Shaping a minibinder against Cmr5

Cmr5 is a bacterial protein associated with type III-B CRISPR systems. The site considered here is a mostly helical surface, with a hydrophobic patch bordered by aspartates.

The target sequence, which may be one domain of the protein: MNMAQYTNLDIRCAELGRMLAQIQDDKNKPIEEKAINESLAVLEEQGPYAMFLYLRARHNNIAGKAGQHVYEFLKSVFDDKVDNESDILKAIKSLANSDLDDLLFARDLLRTALAYARYHLKAKSEGS

The starting minibinder, 63 residues long: EVSERDKYLLRTARKAFDRYMSKGKKSEKDKERFLSIAEFLADRAKDEEVAEEIEKLIEEVEQ

The two are predicted to dock like this:
Amino acid sequence: MNMAQYTNLDIRCAELGRMLAQIQDDKNKPIEEKAINESLAVLEEQGPYAMFLYLRARHNNIAGKAGQHVYEFLKSVFDDKVDNESDILKAIKSLANSDLDDLLFARDLLRTALAYARYHLKAKSEGS
Amino acid sequence: EVSERDKYLLRTARKAFDRYMSKGKKSEKDKERFLSIAEFLADRAKDEEVAEEIEKLIEEVEQ
């Protein structure tokens, strides 16, 4: 099997995690580990739609950038099941209306990416 | 014997396979998308028969 022809999706989740961990708001204030931890908790308890709604409500300074990164990621995985209009809430709604297994898969992918983001932010704050 | 999570992994792989195979014109990007999804799912299966079933789908697309 020629590994050079395939994009490893776990690596792509890791790259999304890195991008999320590098988010800064409009005042160049970096995203806090707390925002990632809360996102993971809401994702597990209530799902990805609730997670992004929570982000807009409680972490509005970074919610737009986070939503854009995740939208582009999900578009790359799900293609025509995600609208071309860049709106993470519409994208999640489209997946939920299409197939519940697709929504579950999106949750697995986001959990993986947020776990990577969390480790990136822990490494940054600890200096080690 | 097969866990509900492993059943979900296989279902998702089969749906992605069917979606890819149903396309009239299959691009290299379409192939890479399916393979990346299937590999991710296969890596997470704990039941060997489930992993083998997903690997069969991968082999079918690669031929």

Target Phe105 lies at the centre of the patch, with Leu9, Leu104 and Leu109 nearby. The binder's first helix faces target Asp99, Asp101, Asp102 and Asp108, while its second reaches Phe105, Val77 and the stretch around Asp10. All structures here are computer models, and each effect on binding is predicted from them rather than measured. Each design alters the best one so far, called the reference.

What happens when binder Ser36, on the second helix, is swapped to Ala? The serine only grazes target Thr7, Leu9 and Arg12. Predicted affinity increases, and this becomes the reference. Ala36 rests against target Asn8, and alanine's preference for helices may also help.

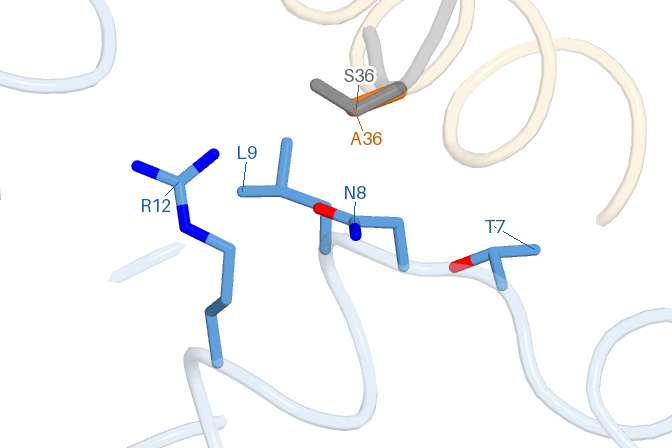
Ser36 to Ala near target Thr7, Asn8, Leu9 and Arg12, with the old side chain gray, the new one orange and target residues blue. Dashes in these pictures mark polar contacts in a single prediction; only those that persist from model to model count as bonds in the text.

What about Tyr8 to Phe together with Leu41 to His? Binder Tyr8, on the first helix, hydrogen-bonds to target Asp108 and the Phe105 backbone, while Leu41, on the second, touches Phe105. The pair makes a poorer predicted binder. Phe8 loses both hydrogen bonds, and His41 puts a polar ring against Phe105. Either could be responsible.

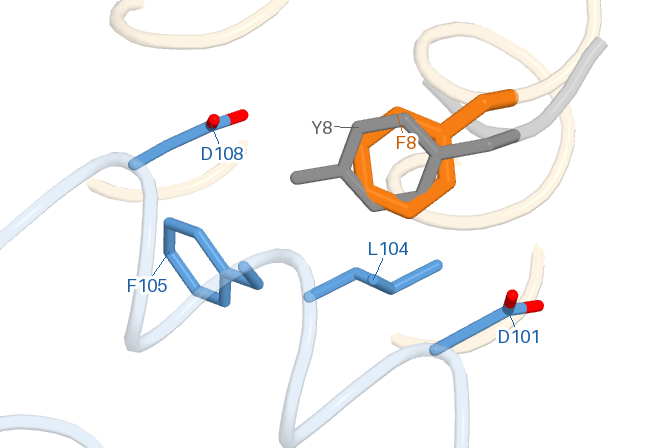
Tyr8 to Phe, with target Asp101, Leu104, Phe105 and Asp108.

How does Thr12 to Tyr fare? This first-helix threonine contacts only target Phe105. The design is more likely to bind, by the model, and the swap is kept. Tyr12 lies against target Asp101, Asp102 and Phe105 and hydrogen-bonds to Asp102. A ring tipped with a hydroxyl seems to suit this border between greasy and charged surface.

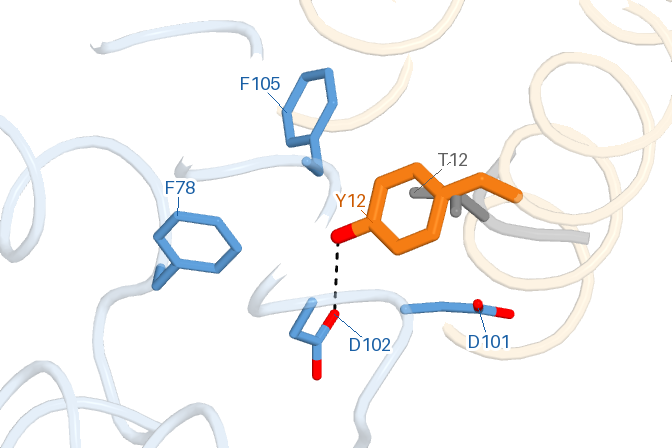
Thr12 to Tyr, with target Phe78, Asp101, Asp102 and Phe105.

What if Tyr12 to Thr is combined with Glu55 to Leu? Tyr12 holds the contacts just described, and Glu55, on the binder's third helix, has no lasting contact with the target. Predicted affinity decreases sharply. Thr12 reaches only target Phe105, and Leu55 finds no partner. Losing the tyrosine probably matters, though the second swap may add to the cost.

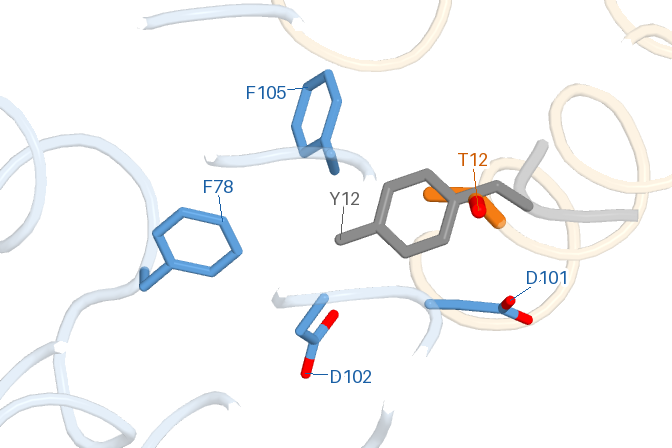
Tyr12 to Thr, with target Phe78, Asp101, Asp102 and Phe105.

What does Arg44 to Thr do? The arginine, on the binder's second helix, forms a salt bridge with target Asp10. By the model, this design is less likely to bind. Thr44 makes no steady contact, presumably because it lacks both the reach and the charge.

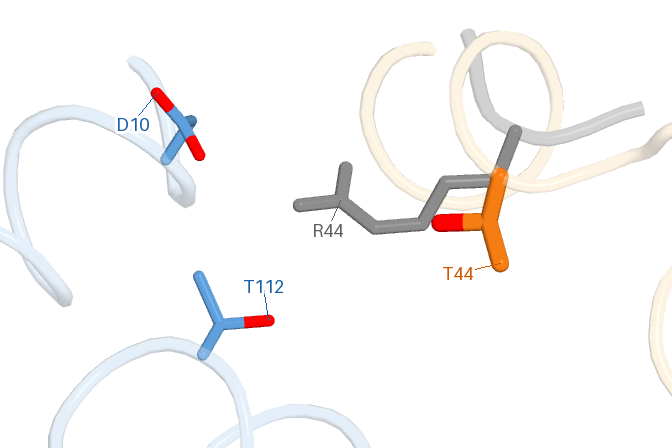
Arg44 to Thr, with target Asp10 and Thr112.

What comes of making Tyr8 to Trp and Phe40 to Trp at once? Tyr8 now touches target Leu104 and bonds to the Phe105 backbone. Phe40, on the second helix, contacts target Leu9, Asp10, Phe105 and Leu109. The result is a better predicted binder, and both swaps enter the reference. Trp8 covers target Asp101, Leu104 and Phe105 and hydrogen-bonds to Asp101. Trp40 covers Leu9, Phe105, Asp108 and Leu109 and hydrogen-bonds to Asp10. Each indole offers a broad face to the patch and a donor to an aspartate, a plausible benefit, though this design cannot divide the credit.

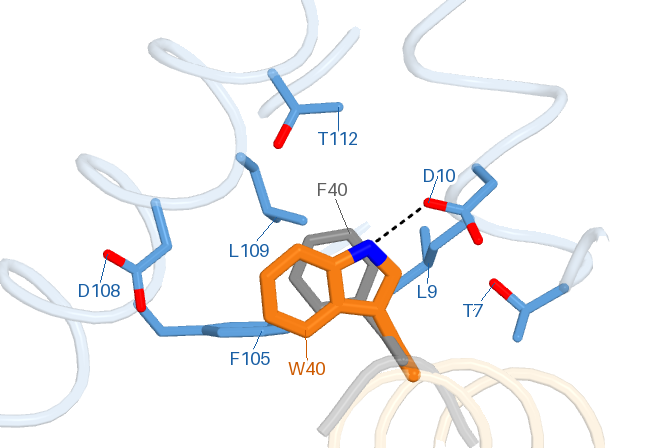
Phe40 to Trp, with target Leu9, Asp10, Phe105, Asp108 and Leu109.

How does Tyr12 to Thr behave alone? The tyrosine still spans target Asp101, Asp102 and Phe105. Predicted affinity decreases. Thr12 hardly reaches those residues and loses the bond to Asp102, which suggests the tyrosine contributes even with both tryptophans present.

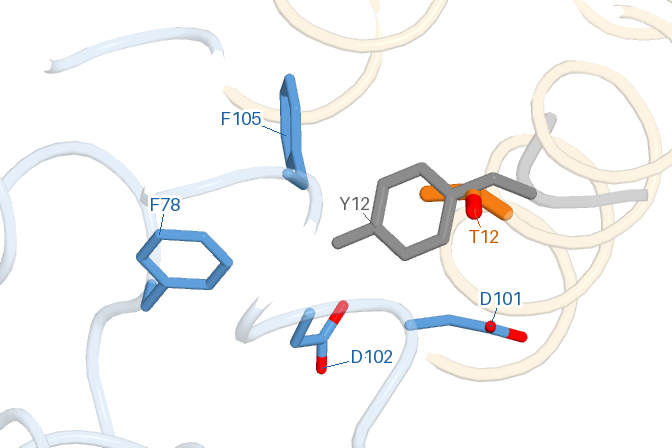
Tyr12 to Thr, beside target Phe78, Asp101, Asp102 and Phe105.

And Trp40 to Ile? The indole sits on the hydrophobic patch and bonds to target Asp10. This is a far poorer predicted binder. Ile40 touches target Leu9, Asp10 and Phe105, but gives up Asp108, Leu109 and the hydrogen bond. Binder Arg44 picks up target Asp108 and Thr112, apparently too little to replace the large ring.

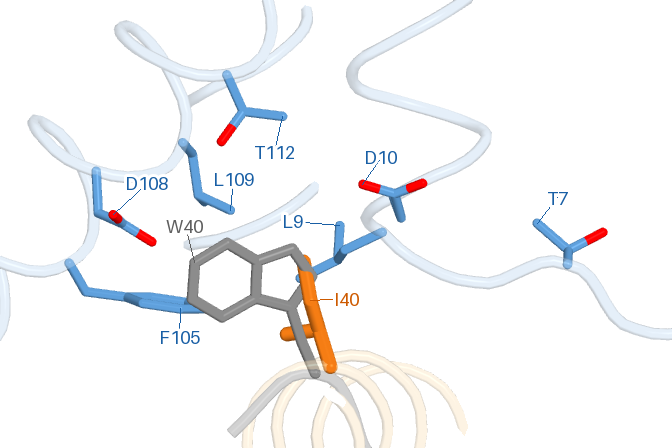
Trp40 to Ile, with target Leu9, Asp10, Phe105, Asp108, Leu109 and Thr112.

What follows from Lys15 to Arg? This first-helix lysine forms salt bridges with target Asp99 and Asp101. The model rates the design less likely to bind. Arg15 keeps both bridges, so the contacts do not explain the result.

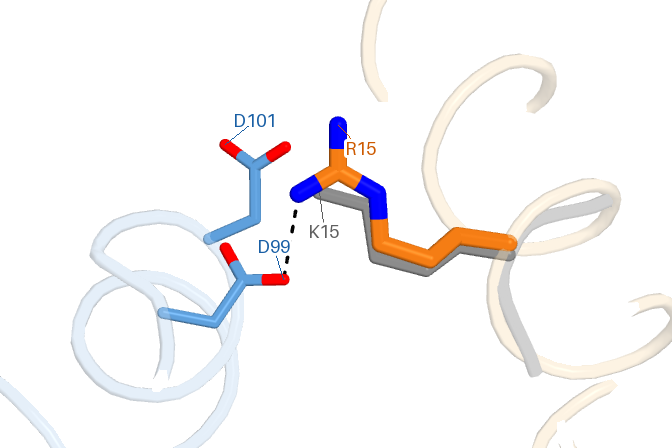
Lys15 to Arg, with target Asp99 and Asp101.

Where does Trp8 to Phe lead? Trp8 touches target Asp101, Leu104 and Phe105, with a hydrogen bond to Asp101. Predicted affinity is about the same, and the reference keeps Trp8. Phe8 preserves the packing without the bond, so that bond appears dispensable.

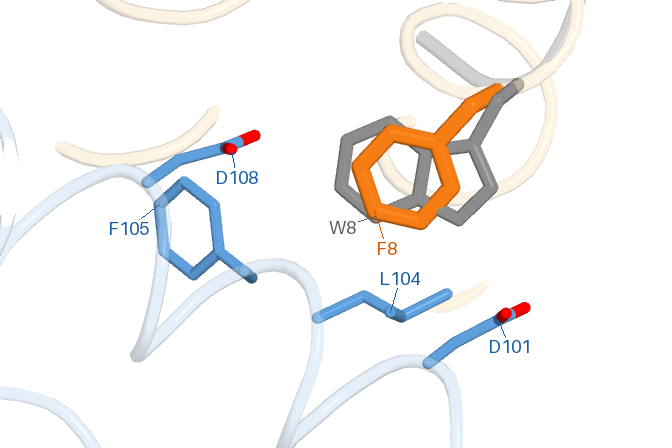
Trp8 to Phe, with target Asp101, Leu104, Phe105 and Asp108.

What about Trp8 to His, starting from those same contacts? Predicted affinity decreases. His8 touches only target Asp101, letting go of Leu104 and Phe105. Taken with the phenylalanine result, this suggests that hydrophobic coverage is what position 8 supplies.

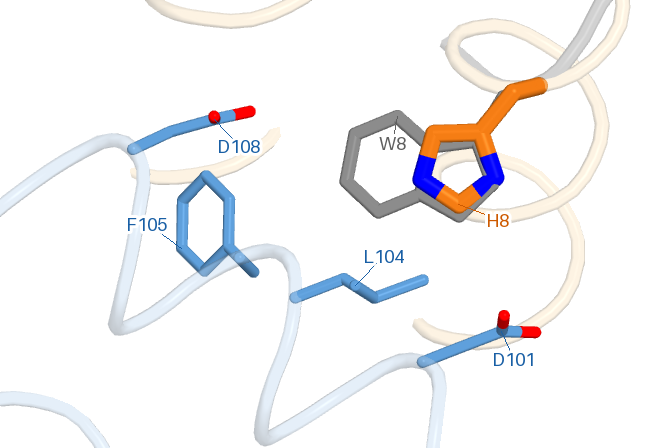
Trp8 to His, with target Asp101, Leu104, Phe105 and Asp108.

How do Leu41 to His and Ile58 to Met do together? Leu41 leans on target Phe105, while Ile58, on the third helix, has no steady target contact. The design is a poorer predicted binder. His41 still meets Phe105 and Met58 stays off the interface. Added polarity at the patch could be the cause, as could altered packing within the binder.

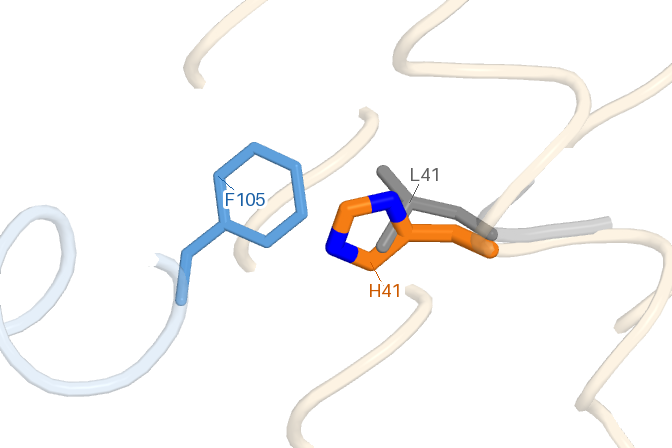
Leu41 to His, with target Phe105.

What is the effect of Lys15 to Asn? The lysine pairs with target Asp99 and Asp101. Binding becomes less likely, by the model. Asn15 only brushes Asp101, and binder Arg19 loses its bridges to target Asp99 and Asp102. A short, neutral side chain seems unable to sustain this charged network.

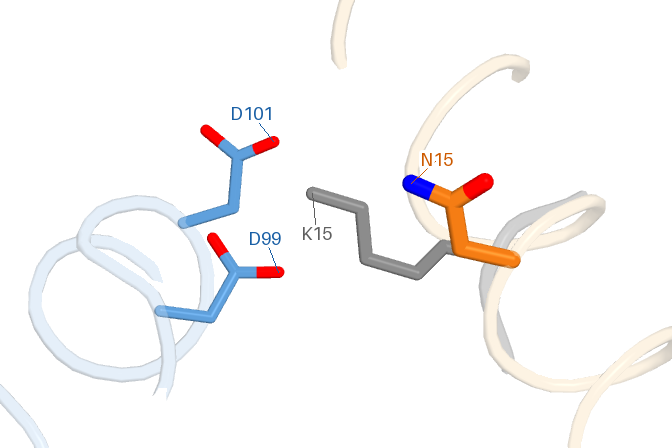
Lys15 to Asn, with target Asp99 and Asp101.

What happens with Tyr12 to Lys? The tyrosine contacts target Asp101, Asp102 and Phe105. Predicted affinity decreases a great deal. Lys12 touches all three and forms a salt bridge with Asp102, but binder Arg19 shifts from target Asp99 and Asp102 toward Phe78 and Asp80. The new charge may displace that arginine, and a flexible chain may cover Phe105 less well than a ring.

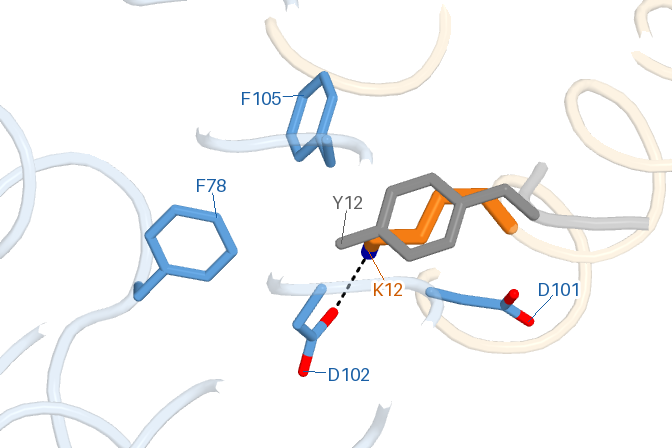
Tyr12 to Lys, with target Phe78, Asp101, Asp102 and Phe105.

And Tyr12 to Trp, replacing the side chain that bonds to target Asp102? The design is much less likely to bind, by the model. Trp12 keeps the packing partners and adds target Phe78, but the hydrogen bond disappears. Tyrosine's particular size and hydroxyl probably matter more here than extra surface.

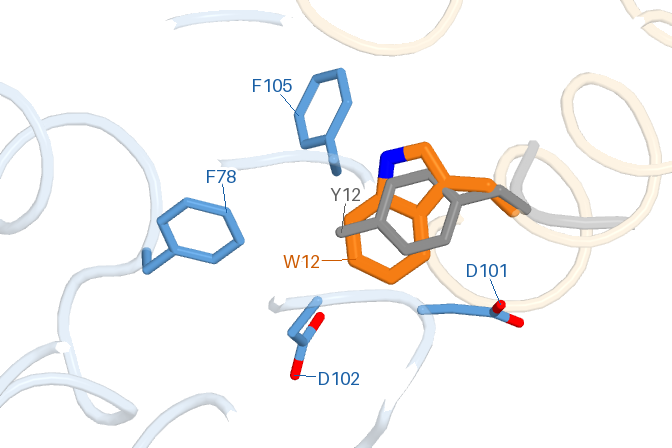
Tyr12 to Trp, with target Phe78, Asp101, Asp102 and Phe105.

What does Glu28 to Lys bring alongside Leu41 to His? Both sit on the binder's second helix, where Glu28 has no regular target partner and Leu41 meets target Phe105. Predicted affinity decreases. Lys28 gains no contact and His41 remains against Phe105. Every design with His41 has fallen behind, which casts suspicion on it, though it is never tested alone.

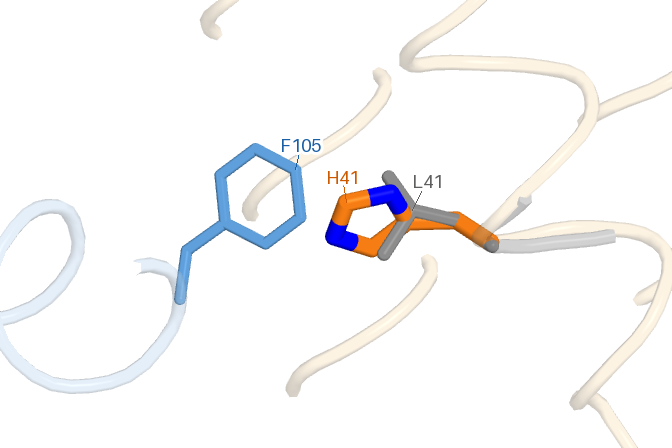
Leu41 to His, beside target Phe105.

How does Ala36 to Asp turn out? The alanine rests on target Asn8. Predicted affinity is essentially unchanged, so Ala36 stays. Asp36 hydrogen-bonds to Asn8, touches target Leu9 and forms a salt bridge with target Arg12. These gains may be offset by the cost of shedding water and by aspartate's weaker preference for helices.

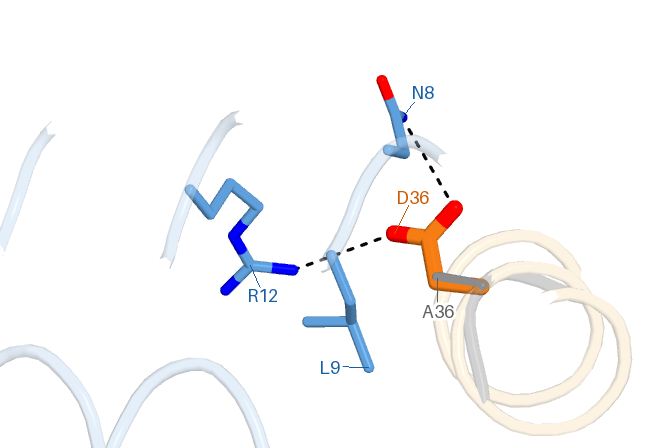
Ala36 to Asp, with target Asn8, Leu9 and Arg12.

What about Arg11 to Lys? This first-helix arginine forms a salt bridge with target Asp101. The design is about as likely to bind, by the model, and Arg11 is retained. Lys11 makes the same bridge, so either positive side chain seems to serve.

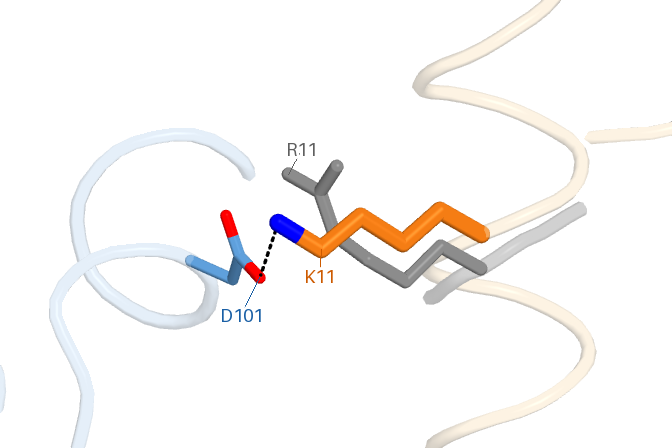
Arg11 to Lys, with target Asp101.

What does Lys15 to Thr change? The lysine links target Asp99 and Asp101. The result is a poorer predicted binder. Thr15 scarcely reaches Asp99, and the loss of both salt bridges is a likely reason, although the arginine result shows that charge alone is not enough.

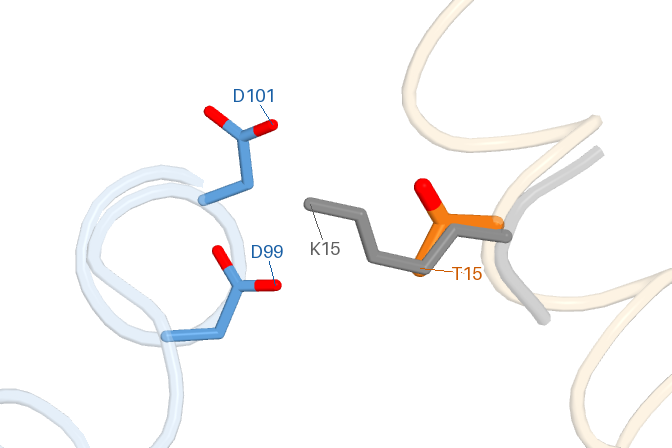
Lys15 to Thr, with target Asp99 and Asp101.

The best design overall carries Tyr8 to Trp, Thr12 to Tyr, Ser36 to Ala and Phe40 to Trp. It is a far better predicted binder than the start, and its interface is modelled with confidence.

Its sequence: EVSERDKWLLRYARKAFDRYMSKGKKSEKDKERFLAIAEWLADRAKDEEVAEEIEKLIEEVEQ

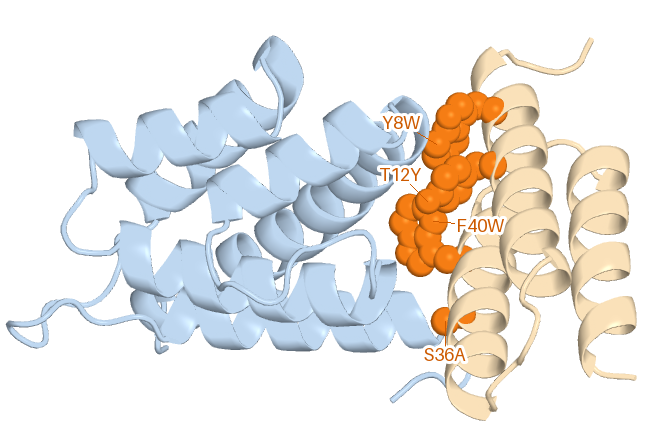
The final complex, with the target pale blue, the binder pale orange and side chains that differ from the start as orange spheres.

The predictions favor a binder that surrounds target Phe105 with aromatic rings and meets the neighbouring aspartates with hydrogen bonds and positive charges. On the binder, that means tyrosine at 12, tryptophan at 40 and a hydrophobic ring, Trp or Phe, at 8. Around them, the model prefers lysine at 15 and arginine at 44, accepts Arg or Lys at 11, and takes Ala or Asp at 36. Binder Arg5, Arg19 and Arg33 also form salt bridges, but are never varied.

The predictions argue against Thr, Lys or Trp at 12, Ile at 40, His at 8, Arg at 15, and short neutral residues at 15 or 44. With less certainty, they also favor keeping leucine rather than histidine at 41.